Q: A tryptophan on one helix of the target, UPF0342 protein DCD97_07020, meets two loops of the starting nanobody.

The target: MNVYDYAHALSKAIRASSEYRDFKKALENLEKDSAAKEMLSDFRKNQWELQQQKLSGQEISSEQEQRLSRAWEIIKLNMVIKEYLETEYRFSVMLADIQKIIGEPLEEVAALEKEKTRPEQSQSEEQQKE

The starting binder: QVQLQESGGGLVQAGGSLRLSCAVSGIFILGVFLYWYRQAPGKQRELVAIINDEDETAYADSAKGRFTISRDNTKNTVYLQMDNLKPEDTAVYYCNAGNDLENYWGQGTQVTVSS

Predicted starting complex, target first:
């Protein structure tokens, strides 16, 4: 089995995982619930607007921060949204763990390239004083 | 556990360009807001650029037209392309990842723009 066969097998295993299936089910449940969708969308729009205010150099008042925090507390009481966010996080952690495993060979190469540029060659610099 | 590692900083002449990278581990960047901040000596940390989960972007006035934030979900990496650099862009640049539950910071990378 070559590297690409294993990559396809990994993709299949991800789709069979509880992390993927739970997230997919939570996303389907969110899609069916228009009130939950609107609530989450409105929160994210408010969050985005607050960040744009910060970018424009305006200070964020404690009242604005508290309003967003209170909205978030209300959103967490919605079980459809809660399951969506929790399953999204779990799936995201699994993907990051997989990416770290796949990335280990690249980290080894990068470390070797950094060692080539380290000043460990100060001995050869002293030899070049001539 | 979540780690953010910035790279790509350095010394550059005014008018030059740099591309910063932020490698994210411990969480996949799908569905999160990603940020670049900077802190010049003696100044407070300031927000420079944002990219949200739908790839919408926004920039501080000081960065508009010169800086571009982007991401690659397959590499779990966020970027800041900085063009036409000015001495006032000299700062430590930090990447930040936030979602509805968590907020994570990198250690920063130094950018120095000589006049």

What evidence is there on binding?

A: All structures and outcomes here are predictions, with no affinity measurements behind them. Each round edits the incumbent, the best binder so far, and is compared with it.

Q: The first round is p.Ile27Leu + p.Tyr35Arg + p.Ile50Tyr + p.Asn99Ser. Binder Ile27 touches target Tyr89, Tyr35 touches target Gln51, and Ile50 lies against target Trp48, Gln51 and Leu55. Asn99 has no steady partner. Is this likely to hurt the interaction?

A: Yes, it likely hurts it badly. No reliable pose emerges, so contacts cannot explain why, though tyrosine may crowd the space isoleucine fills.

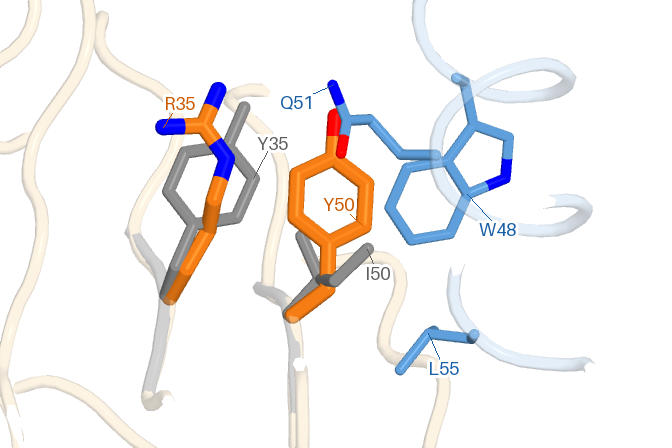
Edits p.Ile50Tyr + p.Tyr35Arg, laid onto the earlier pose, with old side chains gray, new ones orange, and target Trp48, Gln51 and Leu55 blue. Dashes in these pictures mark polar contacts in a single prediction; only those that persist from model to model count as bonds in the text.

Q: Take p.Gly26Asp + p.Phe28Ser + p.Tyr59Asn + p.Leu101Met. Binder Phe28 hydrogen-bonds through its backbone to target Ser92 and touches target Leu95, Leu101 meets target Trp72, and the others graze the surface. Does this variant hold on more tightly?

A: Seemingly not; its predicted grip stays similar, and the incumbent remains. Met101 adds target Phe43, Leu68 and Ser69, but Ser28 loses packing and Asp26 approaches the likewise negative target Asp97. Gains and losses may cancel.

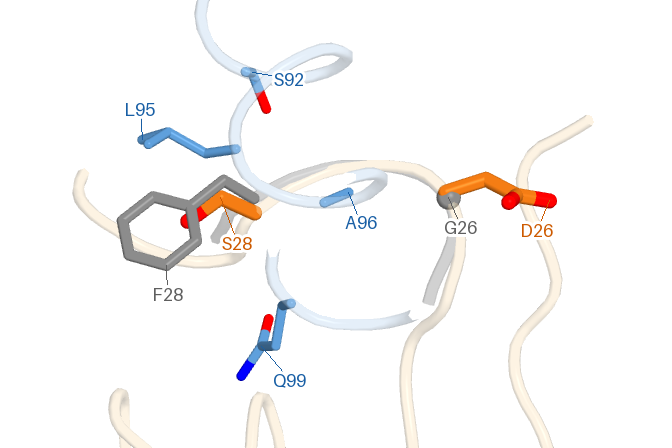
Edits p.Phe28Ser + p.Gly26Asp near target Ser92, Leu95 and Ala96.

Q: Does p.Ile50Leu + p.Asn52Arg + p.Thr57Ala + p.Tyr104Ile reduce binding? Binder Ile50 and Asn52 rest on target Trp48, Thr57 grazes it, and Tyr104 has no steady contact.

A: Yes, it reduces predicted binding. The pose is uncertain, but arginine may be unwelcome near the positive target Arg44.

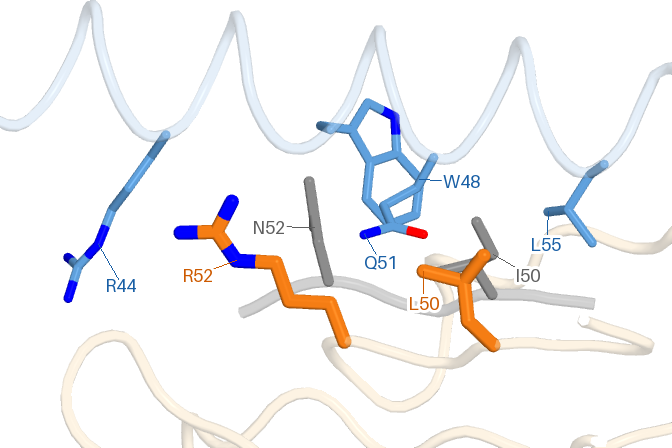
Edits p.Ile50Leu + p.Asn52Arg near target Arg44 and Trp48.

Q: Rate p.Phe33Trp as a modification. This binder phenylalanine, in the CDR1 loop, sits against target Gln47 and Trp48.

A: Beneficial, by prediction, and it enters the incumbent. Trp33 keeps both partners, although binder Asp53 loses its salt bridge to target Arg44. The larger ring probably covers the same patch more fully.

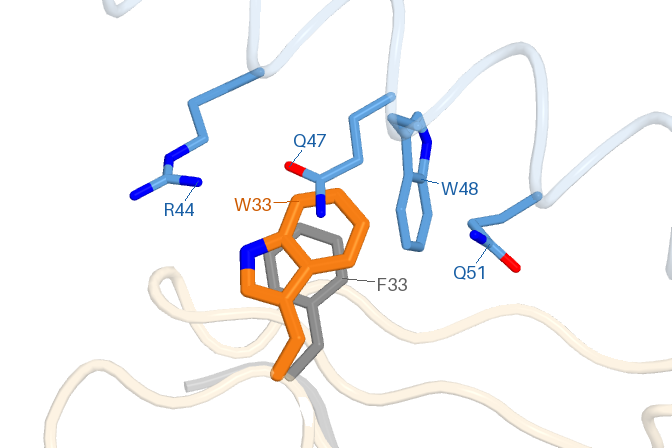
Edit p.Phe33Trp beside target Gln47 and Trp48.

Q: Is binding lost with p.Tyr35Glu + p.Glu56Gln + p.Ala58Gly + p.Asp100Phe? Binder Tyr35 touches target Gln51, while Glu56 and Ala58 touch target Trp48. In CDR3, Asp100 pairs with target Arg44 and contacts target Trp72 and Leu85, close to the negative target Glu88.

A: No, binding is predicted to gain, and all four edits carry forward. Phe100 nestles among target Phe43, Gln47, Leu68, Ser69 and Trp72. Glu35 hydrogen-bonds to target Gln51, Gln56 stays on target Trp48, and Gly58 only skims the surface. Binder Asn99 gains a hydrogen bond to target Arg44. A ring plausibly suits the largely hydrophobic patch around position 100 better than a charge, but no edit is isolated.

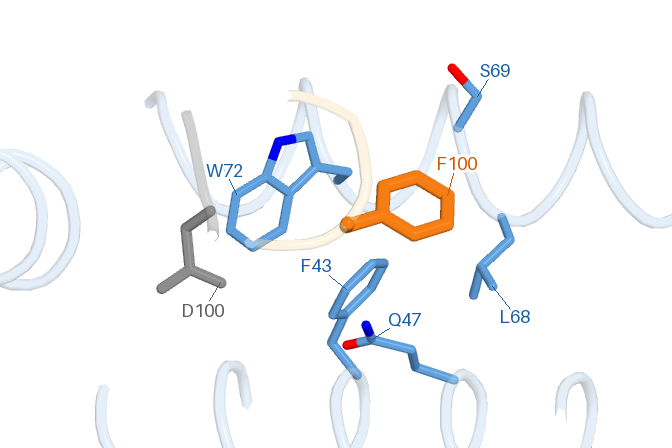
Edit p.Asp100Phe near target Phe43, Leu68 and Trp72, with the old binder laid onto the new pose.

Q: Is p.Ile27Ser + p.Thr57Arg + p.Asn99Asp + p.Phe100Leu likely to hurt? Binder Asn99 and Phe100 make the contacts just described, Ile27 touches target Tyr89, and Thr57 brushes target Trp48.

A: Yes, it likely does. Leu100 finds no steady contact, Asp99 loses the hydrogen bond, and Ser27 scarcely reaches target Tyr89. Smaller side chains at binder positions 27 and 100 may leave hydrophobic surface uncovered.

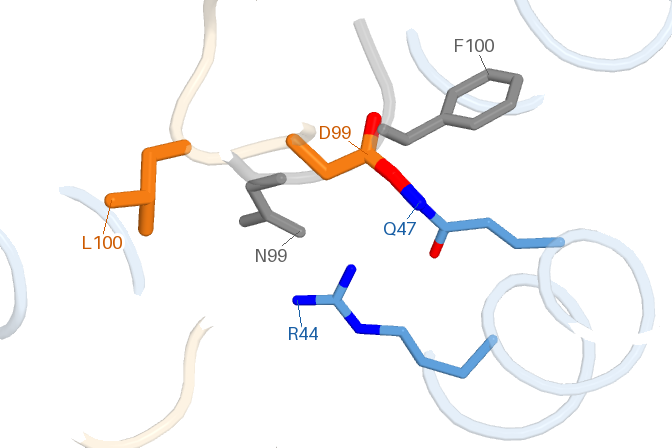
Edits p.Phe100Leu + p.Asn99Asp near target Arg44 and Gln47, with the old binder laid onto the new pose.

Q: Does the p.Trp33Lys + p.Tyr59Leu variant hold on more tightly? Binder Trp33 now covers target Gln47, Trp48 and Gln51, while Tyr59 grazes target Leu55.

A: Seemingly not; its modelled grip loosens greatly. Leu59 still grazes its neighbour, but Lys33 leaves target Trp48 and hardly reaches the glutamines. A slender, charged chain probably cannot replace a broad ring.

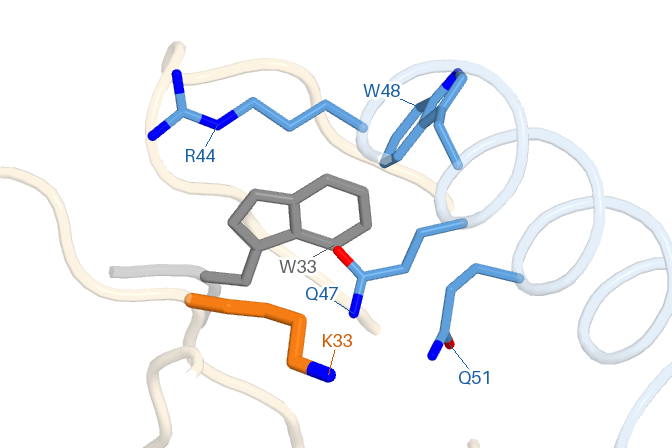
Edit p.Trp33Lys near target Gln47, Trp48 and Gln51.

Q: Does p.Ile50Ser + p.Gln56Asn + p.Asn99Asp + p.Tyr104Trp reduce binding? Binder Ile50 touches target Trp48 and Gln51, Gln56 shares that tryptophan, Asn99 contacts target Arg44 and Trp72, and Tyr104 skims target Tyr89.

A: Yes, predicted binding falls sharply. Trp104 settles against target Tyr89, and Ser50 and Asn56 retain target Trp48. However, Ser50 loses target Gln51 and Asp99 loses both partners, which may outweigh the gain.

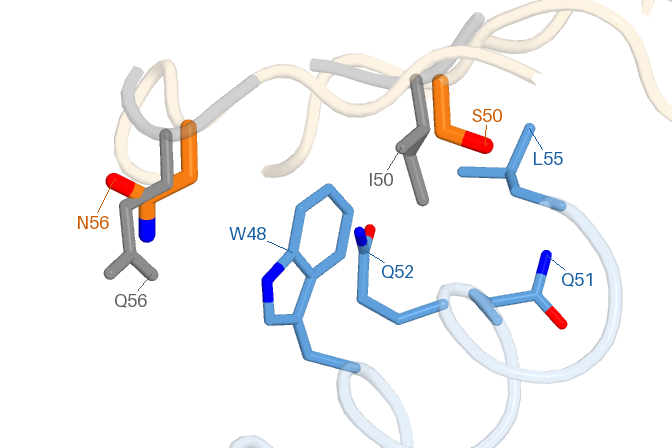
Edits p.Ile50Ser + p.Gln56Asn near target Trp48 and Gln51.

Q: Rate p.Ile27Pro + p.Phe28Asn + p.Tyr59Thr + p.Phe100Gly. Binder Ile27 meets target Tyr89, Phe28 holds target Ser92 and Leu95, Tyr59 brushes target Leu55, and Phe100 fills the hydrophobic patch.

A: Very harmful, most likely. The pose shifts, and although Pro27 and Thr59 keep their neighbours, Asn28 trades its partners for target Ala96 and Gln99. Gly100 makes only a backbone hydrogen bond to target Trp72. Removing both rings probably costs two anchors.

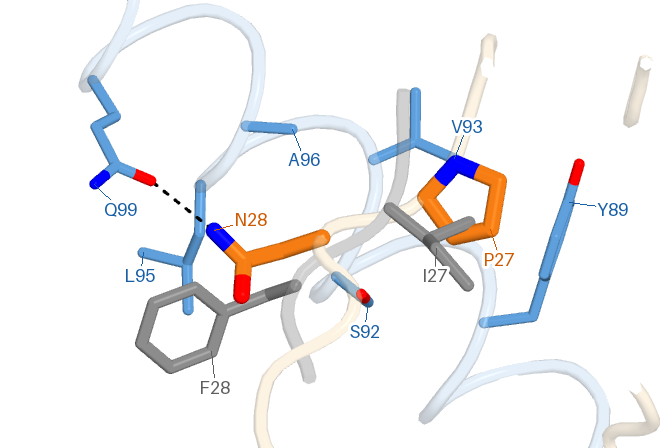
Edits p.Phe28Asn + p.Ile27Pro near target Tyr89, Ser92 and Gln99.

Q: Is binding lost with p.Ile27Met + p.Gly58His? Binder Ile27 rests on target Tyr89, and Gly58, in CDR2, skims target Trp48, Gln52 and Leu55.

A: Yes, computed binding declines steeply, with no dependable pose. Histidine may not fit where glycine sits, though methionine could contribute.

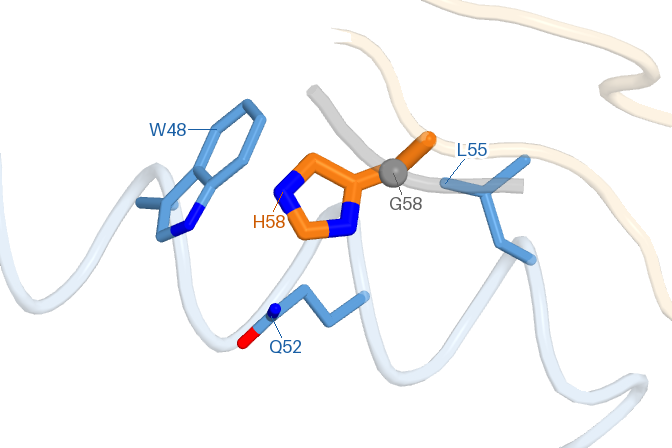
Edit p.Gly58His near target Trp48, Gln52 and Leu55.

Q: Is p.Asn52His + p.Gly58Val likely to hurt? Binder Asn52 leans on target Trp48, which Gly58 just reaches.

A: Yes, it is expected to hurt severely. No trustworthy pose supplies contacts, but two enlarged side chains could crowd that tryptophan.

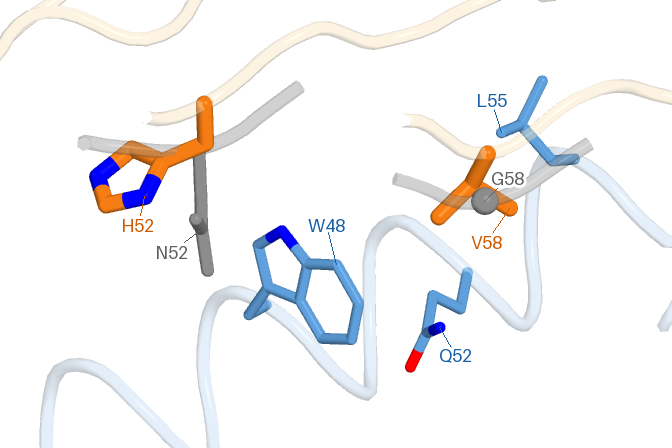
Edits p.Gly58Val + p.Asn52His near target Trp48, Gln52 and Leu55.

Q: Does p.Leu30Phe + p.Asn52Leu + p.Gly58Leu + p.Asn99Thr give a tighter hold? Binder Leu30 grazes target Glu88, Asn52 and Gly58 border target Trp48, and Asn99 contacts target Arg44 and Trp72.

A: Seemingly not; the predicted grip is far looser and the pose unresolved. Crowding at binder position 58 is again plausible, though not isolated.

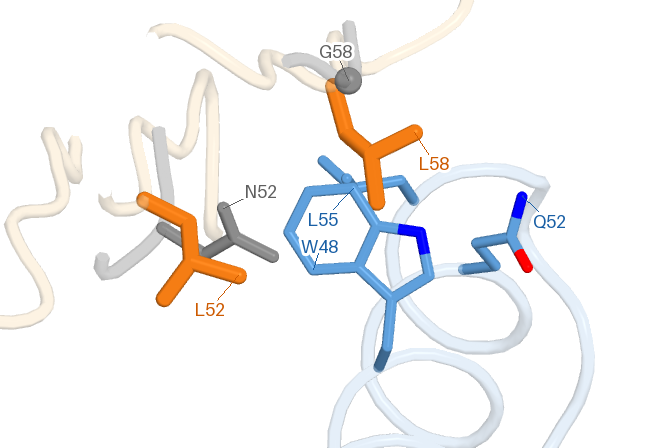
Edits p.Gly58Leu + p.Asn52Leu near target Trp48, Gln52 and Leu55.

Q: Does p.Trp33Phe + p.Glu35Tyr + p.Gly58Asn + p.Phe100Asp reduce binding? Binder Trp33 and Glu35 both engage target Gln51, Gly58 skims target Trp48, and Phe100 occupies the hydrophobic patch.

A: Yes, the predicted reduction is large. Asn58 gains packing and a hydrogen bond to target Gln52, but the other edits restore starting residues. Phe33 misses target Gln51, Tyr35 touches it without a hydrogen bond, and Asp100 regains target Arg44 while nearing target Glu88. The lost ring and the charge repulsion may outweigh the new contacts.

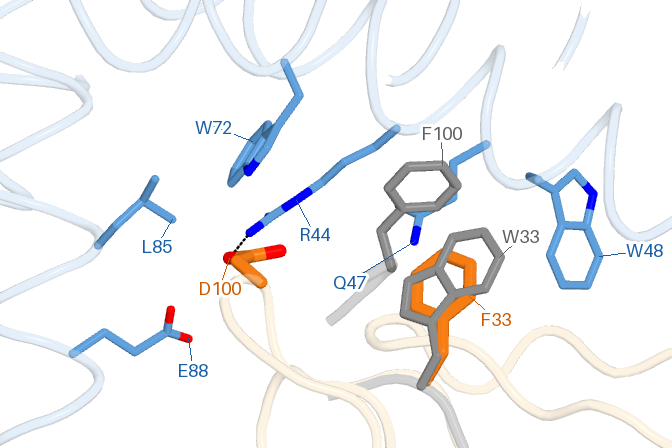
Edits p.Phe100Asp + p.Trp33Phe near target Arg44, Trp48 and Glu88, with the old binder laid onto the new pose.

Q: Rate p.Asn99Gln + p.Glu102Gly. In the binder's CDR3, Asn99 hydrogen-bonds to target Arg44 and touches target Trp72, while Glu102 forms a salt bridge with target Lys76.

A: Beneficial, most likely, and both join the incumbent. Binder Gln99 only brushes target Gln47 and Gln51, and Gly102 has no steady partner, so their own contacts do not explain it. Neighbours may settle better: binder Trp33 moves from target Gln51 to Arg44, and binder Leu101 from target Trp72 to Tyr89.

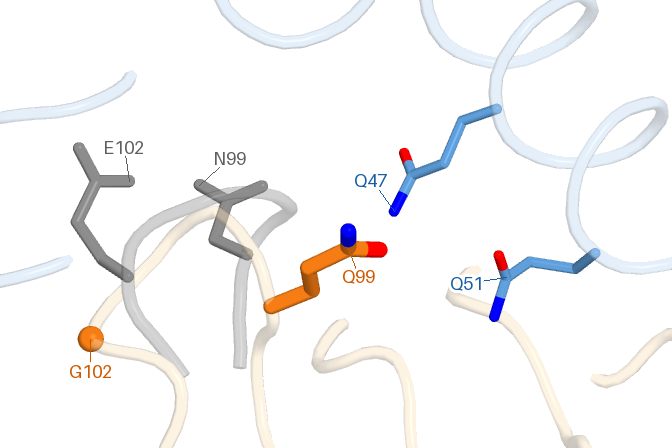
Edits p.Asn99Gln + p.Glu102Gly near target Gln47 and Gln51, with the old binder laid onto the new pose.

Q: Is binding lost with p.Glu35His? Binder Glu35 hydrogen-bonds to target Gln51.

A: Yes, predicted binding declines. His35 bonds to the same partner, but binder Trp33 loses target Arg44, and binder framework Leu47 loses target Gln51. The ring may disturb nearby packing.

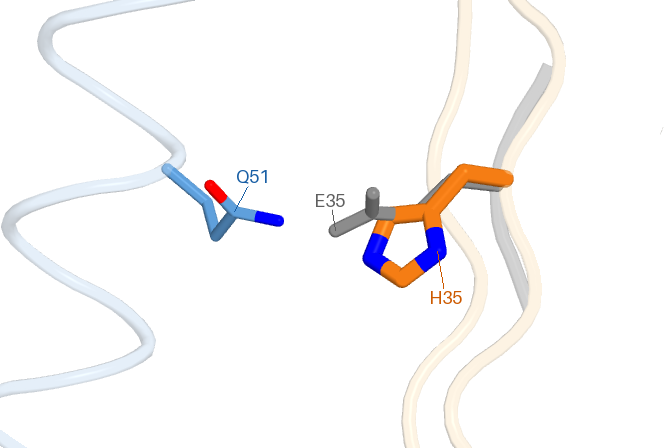
Edit p.Glu35His beside target Gln51.

Q: Which design is best overall?

A: The one carrying p.Phe33Trp + p.Tyr35Glu + p.Glu56Gln + p.Ala58Gly + p.Asn99Gln + p.Asp100Phe + p.Glu102Gly. It is predicted to be far better than the start, with a confidently modelled interface.

Its sequence: QVQLQESGGGLVQAGGSLRLSCAVSGIFILGVWLEWYRQAPGKQRELVAIINDEDQTGYADSAKGRFTISRDNTKNTVYLQMDNLKPEDTAVYYCNAGQFLGNYWGQGTQVTVSS

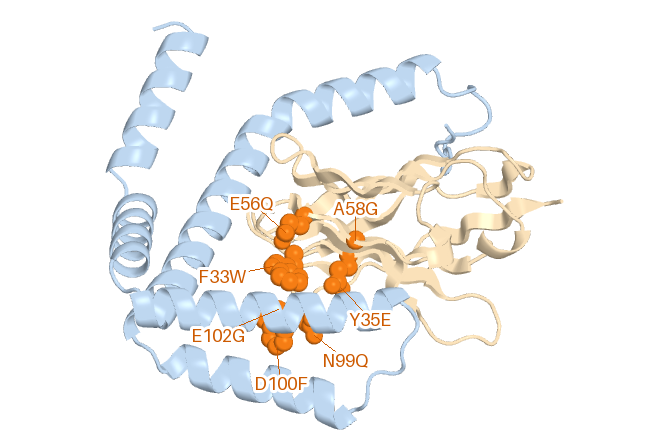
The final complex, with the target pale blue, the binder pale orange, and side chains differing from the start as orange spheres.

Q: What does this target want from a binder?

A: The predictions favor aromatic binder residues on three helical patches: Trp33 against target Arg44, Gln47 and Trp48; Phe100 among target Phe43, Leu68 and Trp72; and Phe28 on target Ser92 and Leu95, secured by backbone hydrogen bonds. Of these, only Trp33 is supported by a lone edit.

They also favor binder Glu35 bonding to target Gln51, Ile50 and Asn52 against target Trp48, tiny Gly58 nearby, and hydrophobic Ile27 and Leu101 on target Tyr89. They disfavor histidine at binder position 35 and, judging from combined edits, bulk at 52 or 58 and small or charged replacements for the rings at 33 and 100.